# Changing a minibinder against proclavaminate amidinohydrolase

The target is proclavaminate amidinohydrolase from Alphaproteobacteria.

Target sequence: MLGERYGYSNPMRRASEMPHVAGIVQVGMRSVGSARVAEIEAAQRYGSRLVTAREVHAQGVEAALRHIPDGARVVVTLDCDGLDPGIMPGVAARTPGGLTYSQTIDLIAGLGKRARIAGFDLVEYYPPADIDGLTAETASRLIVNAIGAIVRQD

Starting binder: MRIRISIFLDDDDDLVVVVPDEDDDDDDDEKVLKVPKDENIDLEEVLERIRDLILEYAKKNDDDDN

Structure prediction before any mutation:
Amino acid sequence: MLGERYGYSNPMRRASEMPHVAGIVQVGMRSVGSARVAEIEAAQRYGSRLVTAREVHAQGVEAALRHIPDGARVVVTLDCDGLDPGIMPGVAARTPGGLTYSQTIDLIAGLGKRARIAGFDLVEYYPPADIDGLTAETASRLIVNAIGAIVRQD
Amino acid sequence: MRIRISIFLDDDDDLVVVVPDEDDDDDDDEKVLKVPKDENIDLEEVLERIRDLILEYAKKNDDDDN
Repeated sequence: MLGERYGYSNPMRRASEMPHVAGIVQVGMRSVGSARVAEIEAAQRYGSRLVTAREVHAQGVEAALRHIPDGARVVVTLDCDGLDPGIMPGVAARTPGGLTYSQTIDLIAGLGKRARIAGFDLVEYYPPADIDGLTAETASRLIVNAIGAIVRQD
Repeated sequence: MRIRISIFLDDDDDLVVVVPDEDDDDDDDEKVLKVPKDENIDLEEVLERIRDLILEYAKKNDDDDN
């Protein structure tokens, strides 16, 4: 099992580990190097799509949403590492240039409209690294946005 | 050390928010918030309750990790 595959910088990573999962979209990738090569190779074996944070910055959340079949059942794993450390400092390894809060809520809302959210996990929050509760507040609001998206879906 | 908060629909279509309590030895002691699936849901009230759960959990884990 590749430890880097499970959502360190990708809010949608965990769905691929189930035998009946049709695909994965990983969003928010922003580091390249040897560690990312192993993660990319594992994702390709599962038919995964990799969407960098720069792609979302340039193209909006459609850069990710276009890979989600209409009406698909999705499980979202929101990894705090995938968001910018300016709004989520409470993570073990801060990497600049992550997703913004607005991009993340737009992605959640878009998933709720295009697909059916069957589950949502928020992971990798590391309280000792938080600053004045900023990550806790951001996480709370993201969870409420996910709840709002789920309650409005058909 | 790692926090995981899960949201899913149970068999009655109620939203279940699970916050793990790693200080307890029993899986049944997870903190659970049930939110009725209702288009008129008061999201501000839900936010306050979720914020409290997260901060309570973060406080326990922040103290333990010193």

All structures and binding effects here are computed predictions, not measurements.

## Design 1: D65P

D65, in the binder's tail, only grazes target P128. With proline there, predicted affinity is essentially unchanged, so the starting binder remains the running best. P65 finds no lasting partner, which suggests this position contributes little here.

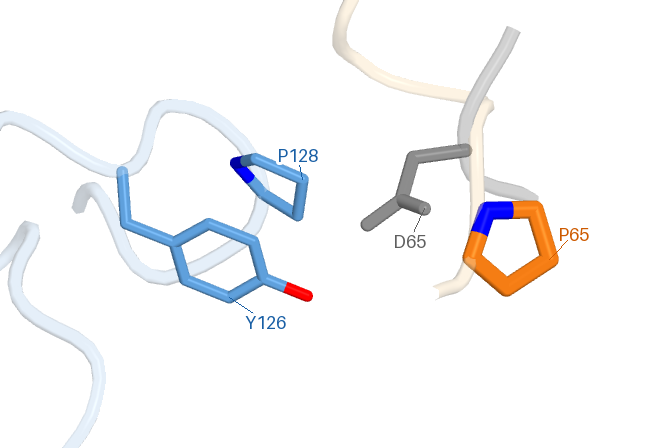
D65P near target Y126 and P128, with the old side chain gray, the new one orange and target residues blue. These views use one predicted model apiece and draw its polar contacts as dashes; a bond that most other predictions lack is treated as absent in the text.

## Design 2: R2T + L47N + D62A

Binder loop residue R2 forms a salt bridge with target E124, helix residue L47 rests on target S140, R141 and V144, and D62 brushes target P127 and P128. The modelled interaction holds level, and the changes are dropped. T2 trades the salt bridge for packing along target E124, Y125 and Y126, while N47 hydrogen-bonds to S140. Gains and losses may cancel.

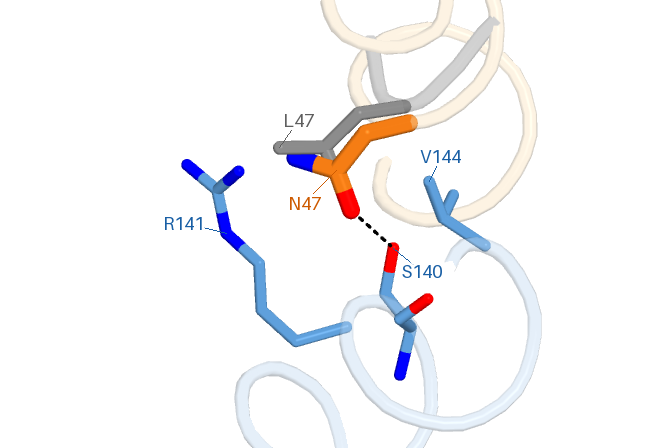
L47N with target S140, R141 and V144.

## Design 3: L43M + D62A

L43, in the binder's helix, lies against target V144 and G148, while loop residue D62 skims target P127 and P128. This pair ties with the running best in silico and is set aside. A62 has no stable contact, and M43 touches target V144 and I147, plausibly replacing one flexible hydrophobic contact with another.

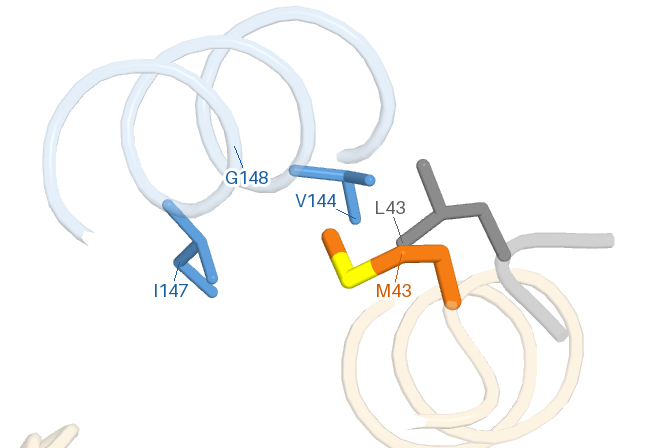
L43M with target V144, I147 and G148.

## Design 4: R2K

Binder R2 pairs its positive charge with target E124. Lysine leaves predicted affinity about where it was, so arginine stays. K2 preserves the salt bridge and also reaches target Y126, as befits a conservative substitution.

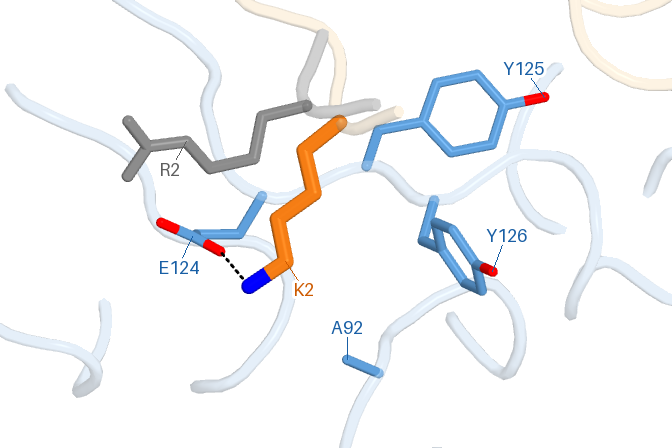
R2K with target A92, E124, Y125 and Y126.

## Design 5: R2S + S6A + L47F

Binder R2 bridges to target E124, S6 in the first strand hydrogen-bonds to target D121, and L47 covers target S140, R141 and V144. The prediction shows no clear difference, and nothing is kept. S2 hydrogen-bonds to E124, A6 loses its hydrogen bond, and the larger F47 extends to target E137. Neither original polar interaction appears indispensable in this combination.

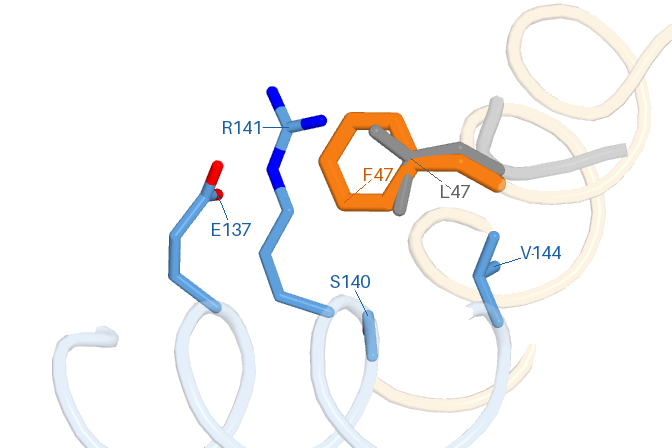
L47F with target E137, S140, R141 and V144.

## Design 6: I5L + F8L + L9Q

Along the binder's first strand, I5 pairs its backbone with target L122 and touches I143, F8 grazes target A118, and L9 meets target I150. The design comes out even in the prediction and is discarded. L5 retains the pairing and adds side-chain contact with L122, while L8 and Q9 lack steady partners. Binder I7 shifts from target I147 toward A146 and I150, perhaps compensating.

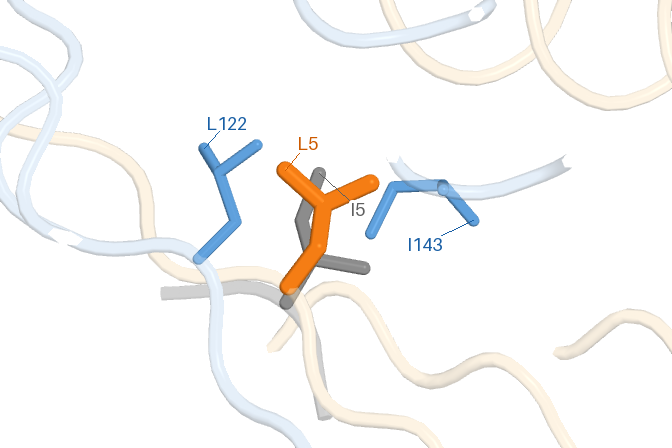
I5L with target L122 and I143.

## Design 7: S6I + L43I

Binder S6 offers its hydroxyl to target D121, and L43 sits on target V144 and G148. This design is expected to be a weaker binder and is rejected. Its placement on the target is too uncertain to assign contacts. A bulky group beside D121, or a β-branched residue in the helix, could be responsible, but neither change is tested alone.

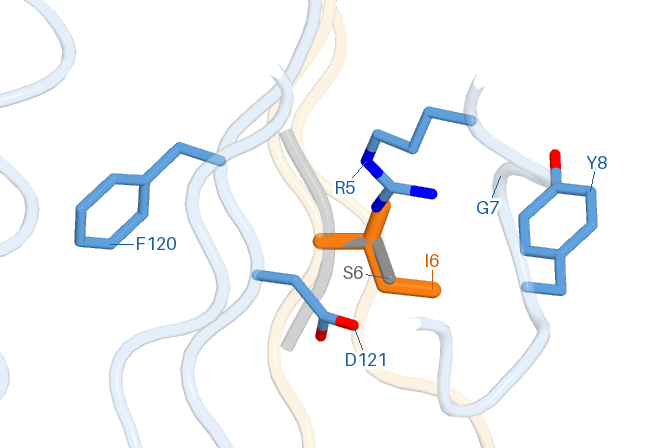
S6I with target R5, G7, Y8, F120 and D121.

## Design 8: I3V + D62G

Binder strand residue I3 makes backbone hydrogen bonds with target E124 and Y125 and leans on the Y125 side chain; D62 lightly touches target P127 and P128. Predicted affinity hardly moves, leaving the running best in place. V3 keeps those bonds and also meets P127, while G62 stays peripheral. Valine, like isoleucine, suits a strand, which may explain the tolerance.

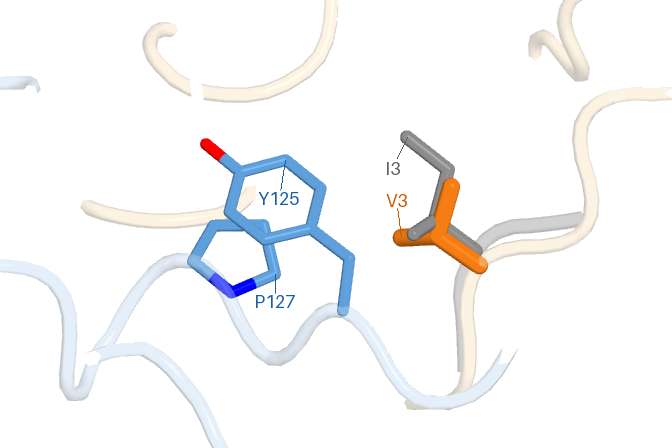
I3V with target Y125 and P127.

## Design 9: L43R

Binder L43 presents a hydrophobic side chain to target V144 and G148. Arginine performs comparably in silico and is not adopted. R43 still contacts V144, probably through its aliphatic stem, and bringing its charge near target R152 carries no evident cost.

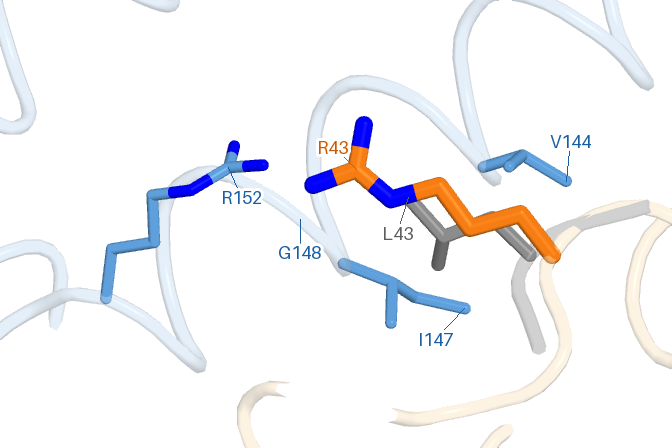
L43R with target V144, I147, G148 and R152.

## Design 10: F8A

F8, on the binder's first strand, makes only glancing contact with target A118. Removing the ring leaves the modelled interaction much the same, and F8 is retained. A8 has no regular partner, and binder I7 again exchanges target I147 for A146 and I150. The ring seems to add little to the interface.

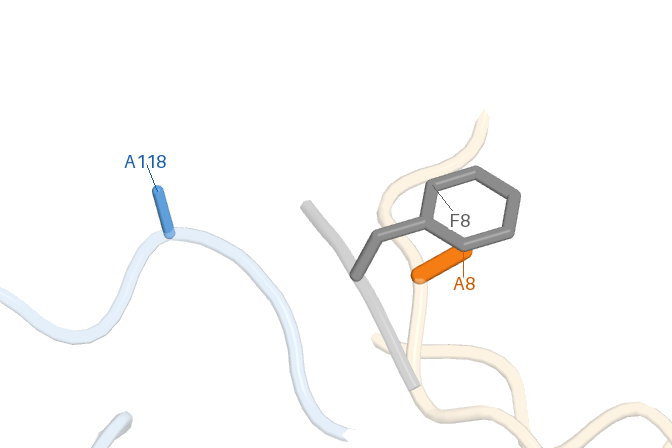
F8A with target A118.

## Design 11: I50V

Binder helix residue I50 nestles against target S140 and I143. The valine version is expected to bind about equally well and is not taken forward. V50 reaches both residues, so the missing methyl group appears dispensable.

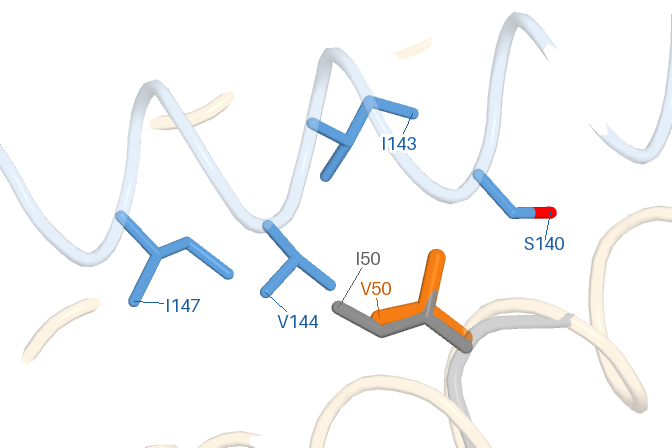
I50V with target S140, I143, V144 and I147.

## Design 12: I7L

Binder I7 pairs its backbone with target F120, and its side chain meets target F120, I143 and I147. With leucine, the modelled interaction gets stronger, making this the running best.

L7 keeps the backbone pairing and packs against target F120, A146, I147 and I150. Leucine branches farther from the backbone, which may let it span this hydrophobic patch better: in designs 6 and 10, isoleucine reaches A146 and I150 but gives up I147. Binder I5 also gains contact with target L122.

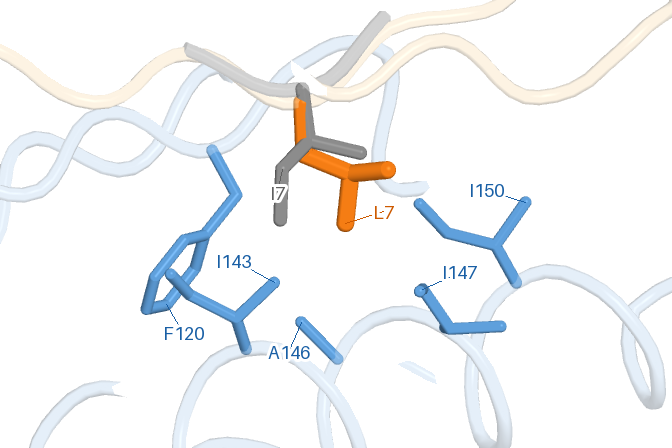
I7L with target F120, I143, A146, I147 and I150, the old binder laid onto the new pose.

## Design 13: I54V

In the binder's helix, I54 touches target Y125, A136, A139 and S140. Predicted affinity is similar to that of the running best, so isoleucine stays. V54 retains only A136, but binder I3 gains target P127 and binder A58 gains target Y125, possibly offsetting the loss.

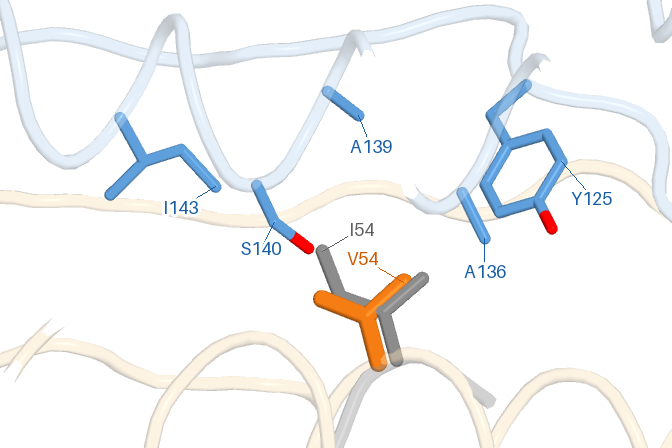
I54V with target Y125, A136, A139, S140 and I143.

## Design 14: E39V

In the running best, binder loop residue E39 rests against target V151. The change comes out behind in the prediction and is abandoned. V39 makes no persistent contact. Although more hydrophobic, valine may be too short to reach V151, or may suit the loop's shape poorly.

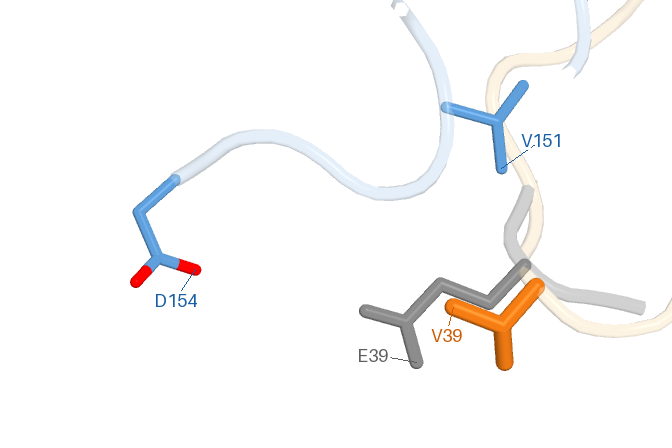
E39V with target V151 and D154.

## Design 15: I3V + D65P

Binder I3 bonds through its backbone to target E124 and Y125 and packs against Y125, whereas D65 has no steady partner. The pair outperforms the running best in silico, and both changes are carried forward.

V3 keeps the packing and the E124 bond but loses the Y125 bond, and P65 remains unengaged. These contacts do not explain the gain. Each change appeared earlier in a neutral design without L7, so the combination or the background may matter.

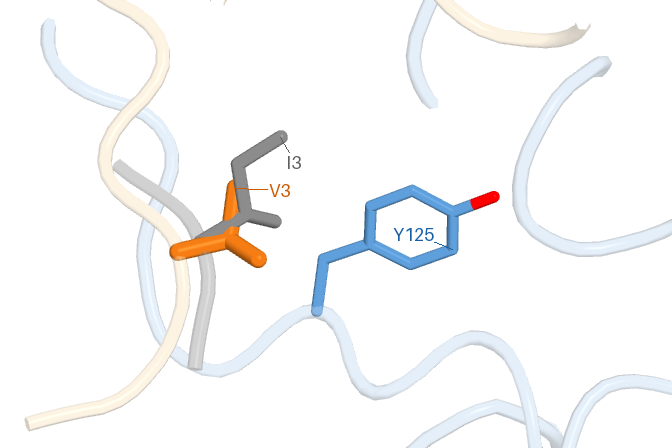
I3V with target Y125.

## Design 16: R51H

From the binder's helix, R51 forms a salt bridge with target E137 while lying near the like-charged R141. Predicted affinity is lower with histidine, so R51 remains. H51 hydrogen-bonds to E137 and touches target A136 and S140. Shorter and mostly uncharged, it probably cannot replace the ion pair, even though it avoids the repulsion.

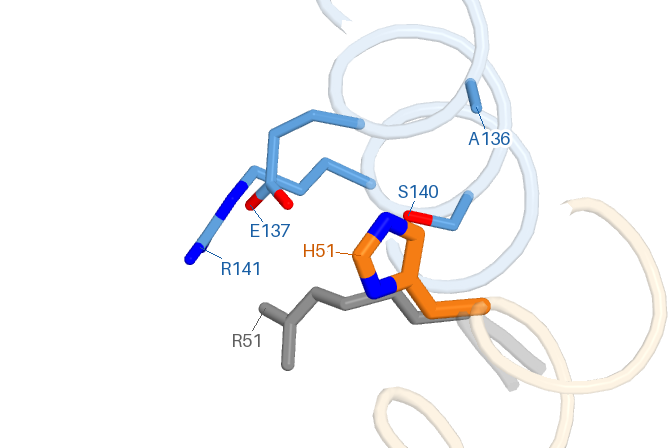
R51H with target A136, E137, S140 and R141.

## Design 17: P20R + A58I + D63L

Binder P20, in the second strand, and D63, in the tail, have no lasting target contacts, while helix residue A58 touches target P127. This design is expected to be a much stronger binder and becomes the running best.

I58 stays on P127, L63 settles against target P127 and P128, and R20 just brushes target P11. Binder V3 also reaches P127, and binder E22 meets target V123. Covering the proline rings with nonpolar side chains is a plausible source of the gain, though no single change can be credited.

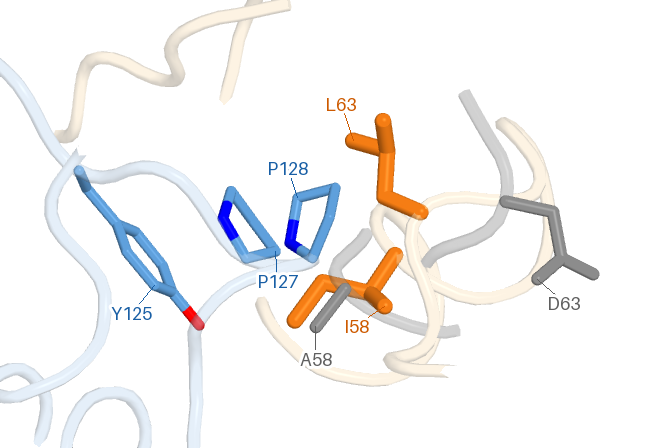
A58I and D63L with target Y125, P127 and P128.

## Design 18: R2K + R4I

Binder R2 makes its salt bridge with target E124, and strand residue R4 lies against target V123. The prediction is a draw, and both arginines stay. K2 maintains the bridge, while I4 contacts target D121 and V123, suggesting that nonpolar packing can serve at position 4.

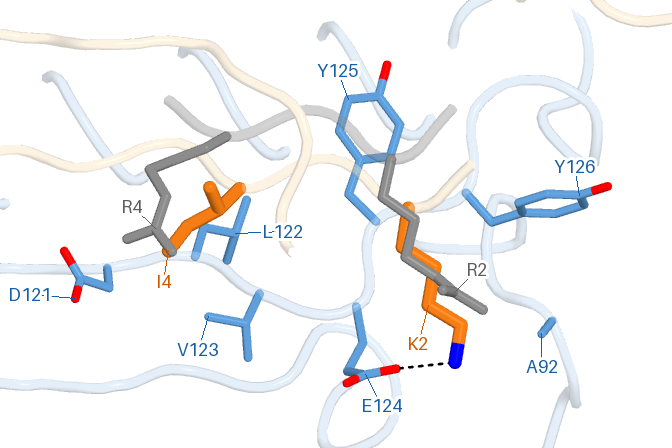
R2K and R4I with target A92, D121, L122, V123, E124, Y125 and Y126.

## What the predictions favor

Design 17 is the overall best, with far higher predicted affinity than the start and a confidently modelled interface. It carries I3V + I7L + P20R + A58I + D63L + D65P.

Final binder: MRVRISLFLDDDDDLVVVVRDEDDDDDDDEKVLKVPKDENIDLEEVLERIRDLILEYIKKNDLDPN

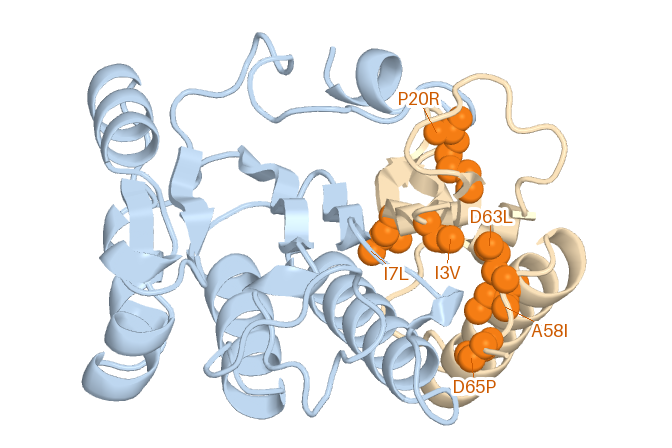
The final complex, with the target pale blue, the binder pale orange and side chains that differ from the start as orange spheres.

The predictions favor a binder strand whose positions 3, 5 and 7 pair with the target backbone between F120 and Y125 and carry aliphatic side chains. Leucine at position 7, facing target F120 and the I143 to I150 patch, is the only single change with a predicted gain.

Binder positions 43, 47, 50 and 54 cover the target helix around S140 to V144. Aliphatic residues serve there, with some latitude in size and, at 43 and 47, in polarity. Larger nonpolar residues at binder positions 58 and 63, covering target P127 and P128, accompany the greatest predicted improvement.

The predictions also favor keeping binder R51 opposite target E137 and binder E39 in its loop, while binder positions 2, 4 and 8 appear permissive. They argue against histidine at 51, valine at 39, and isoleucine at 6 and 43 together.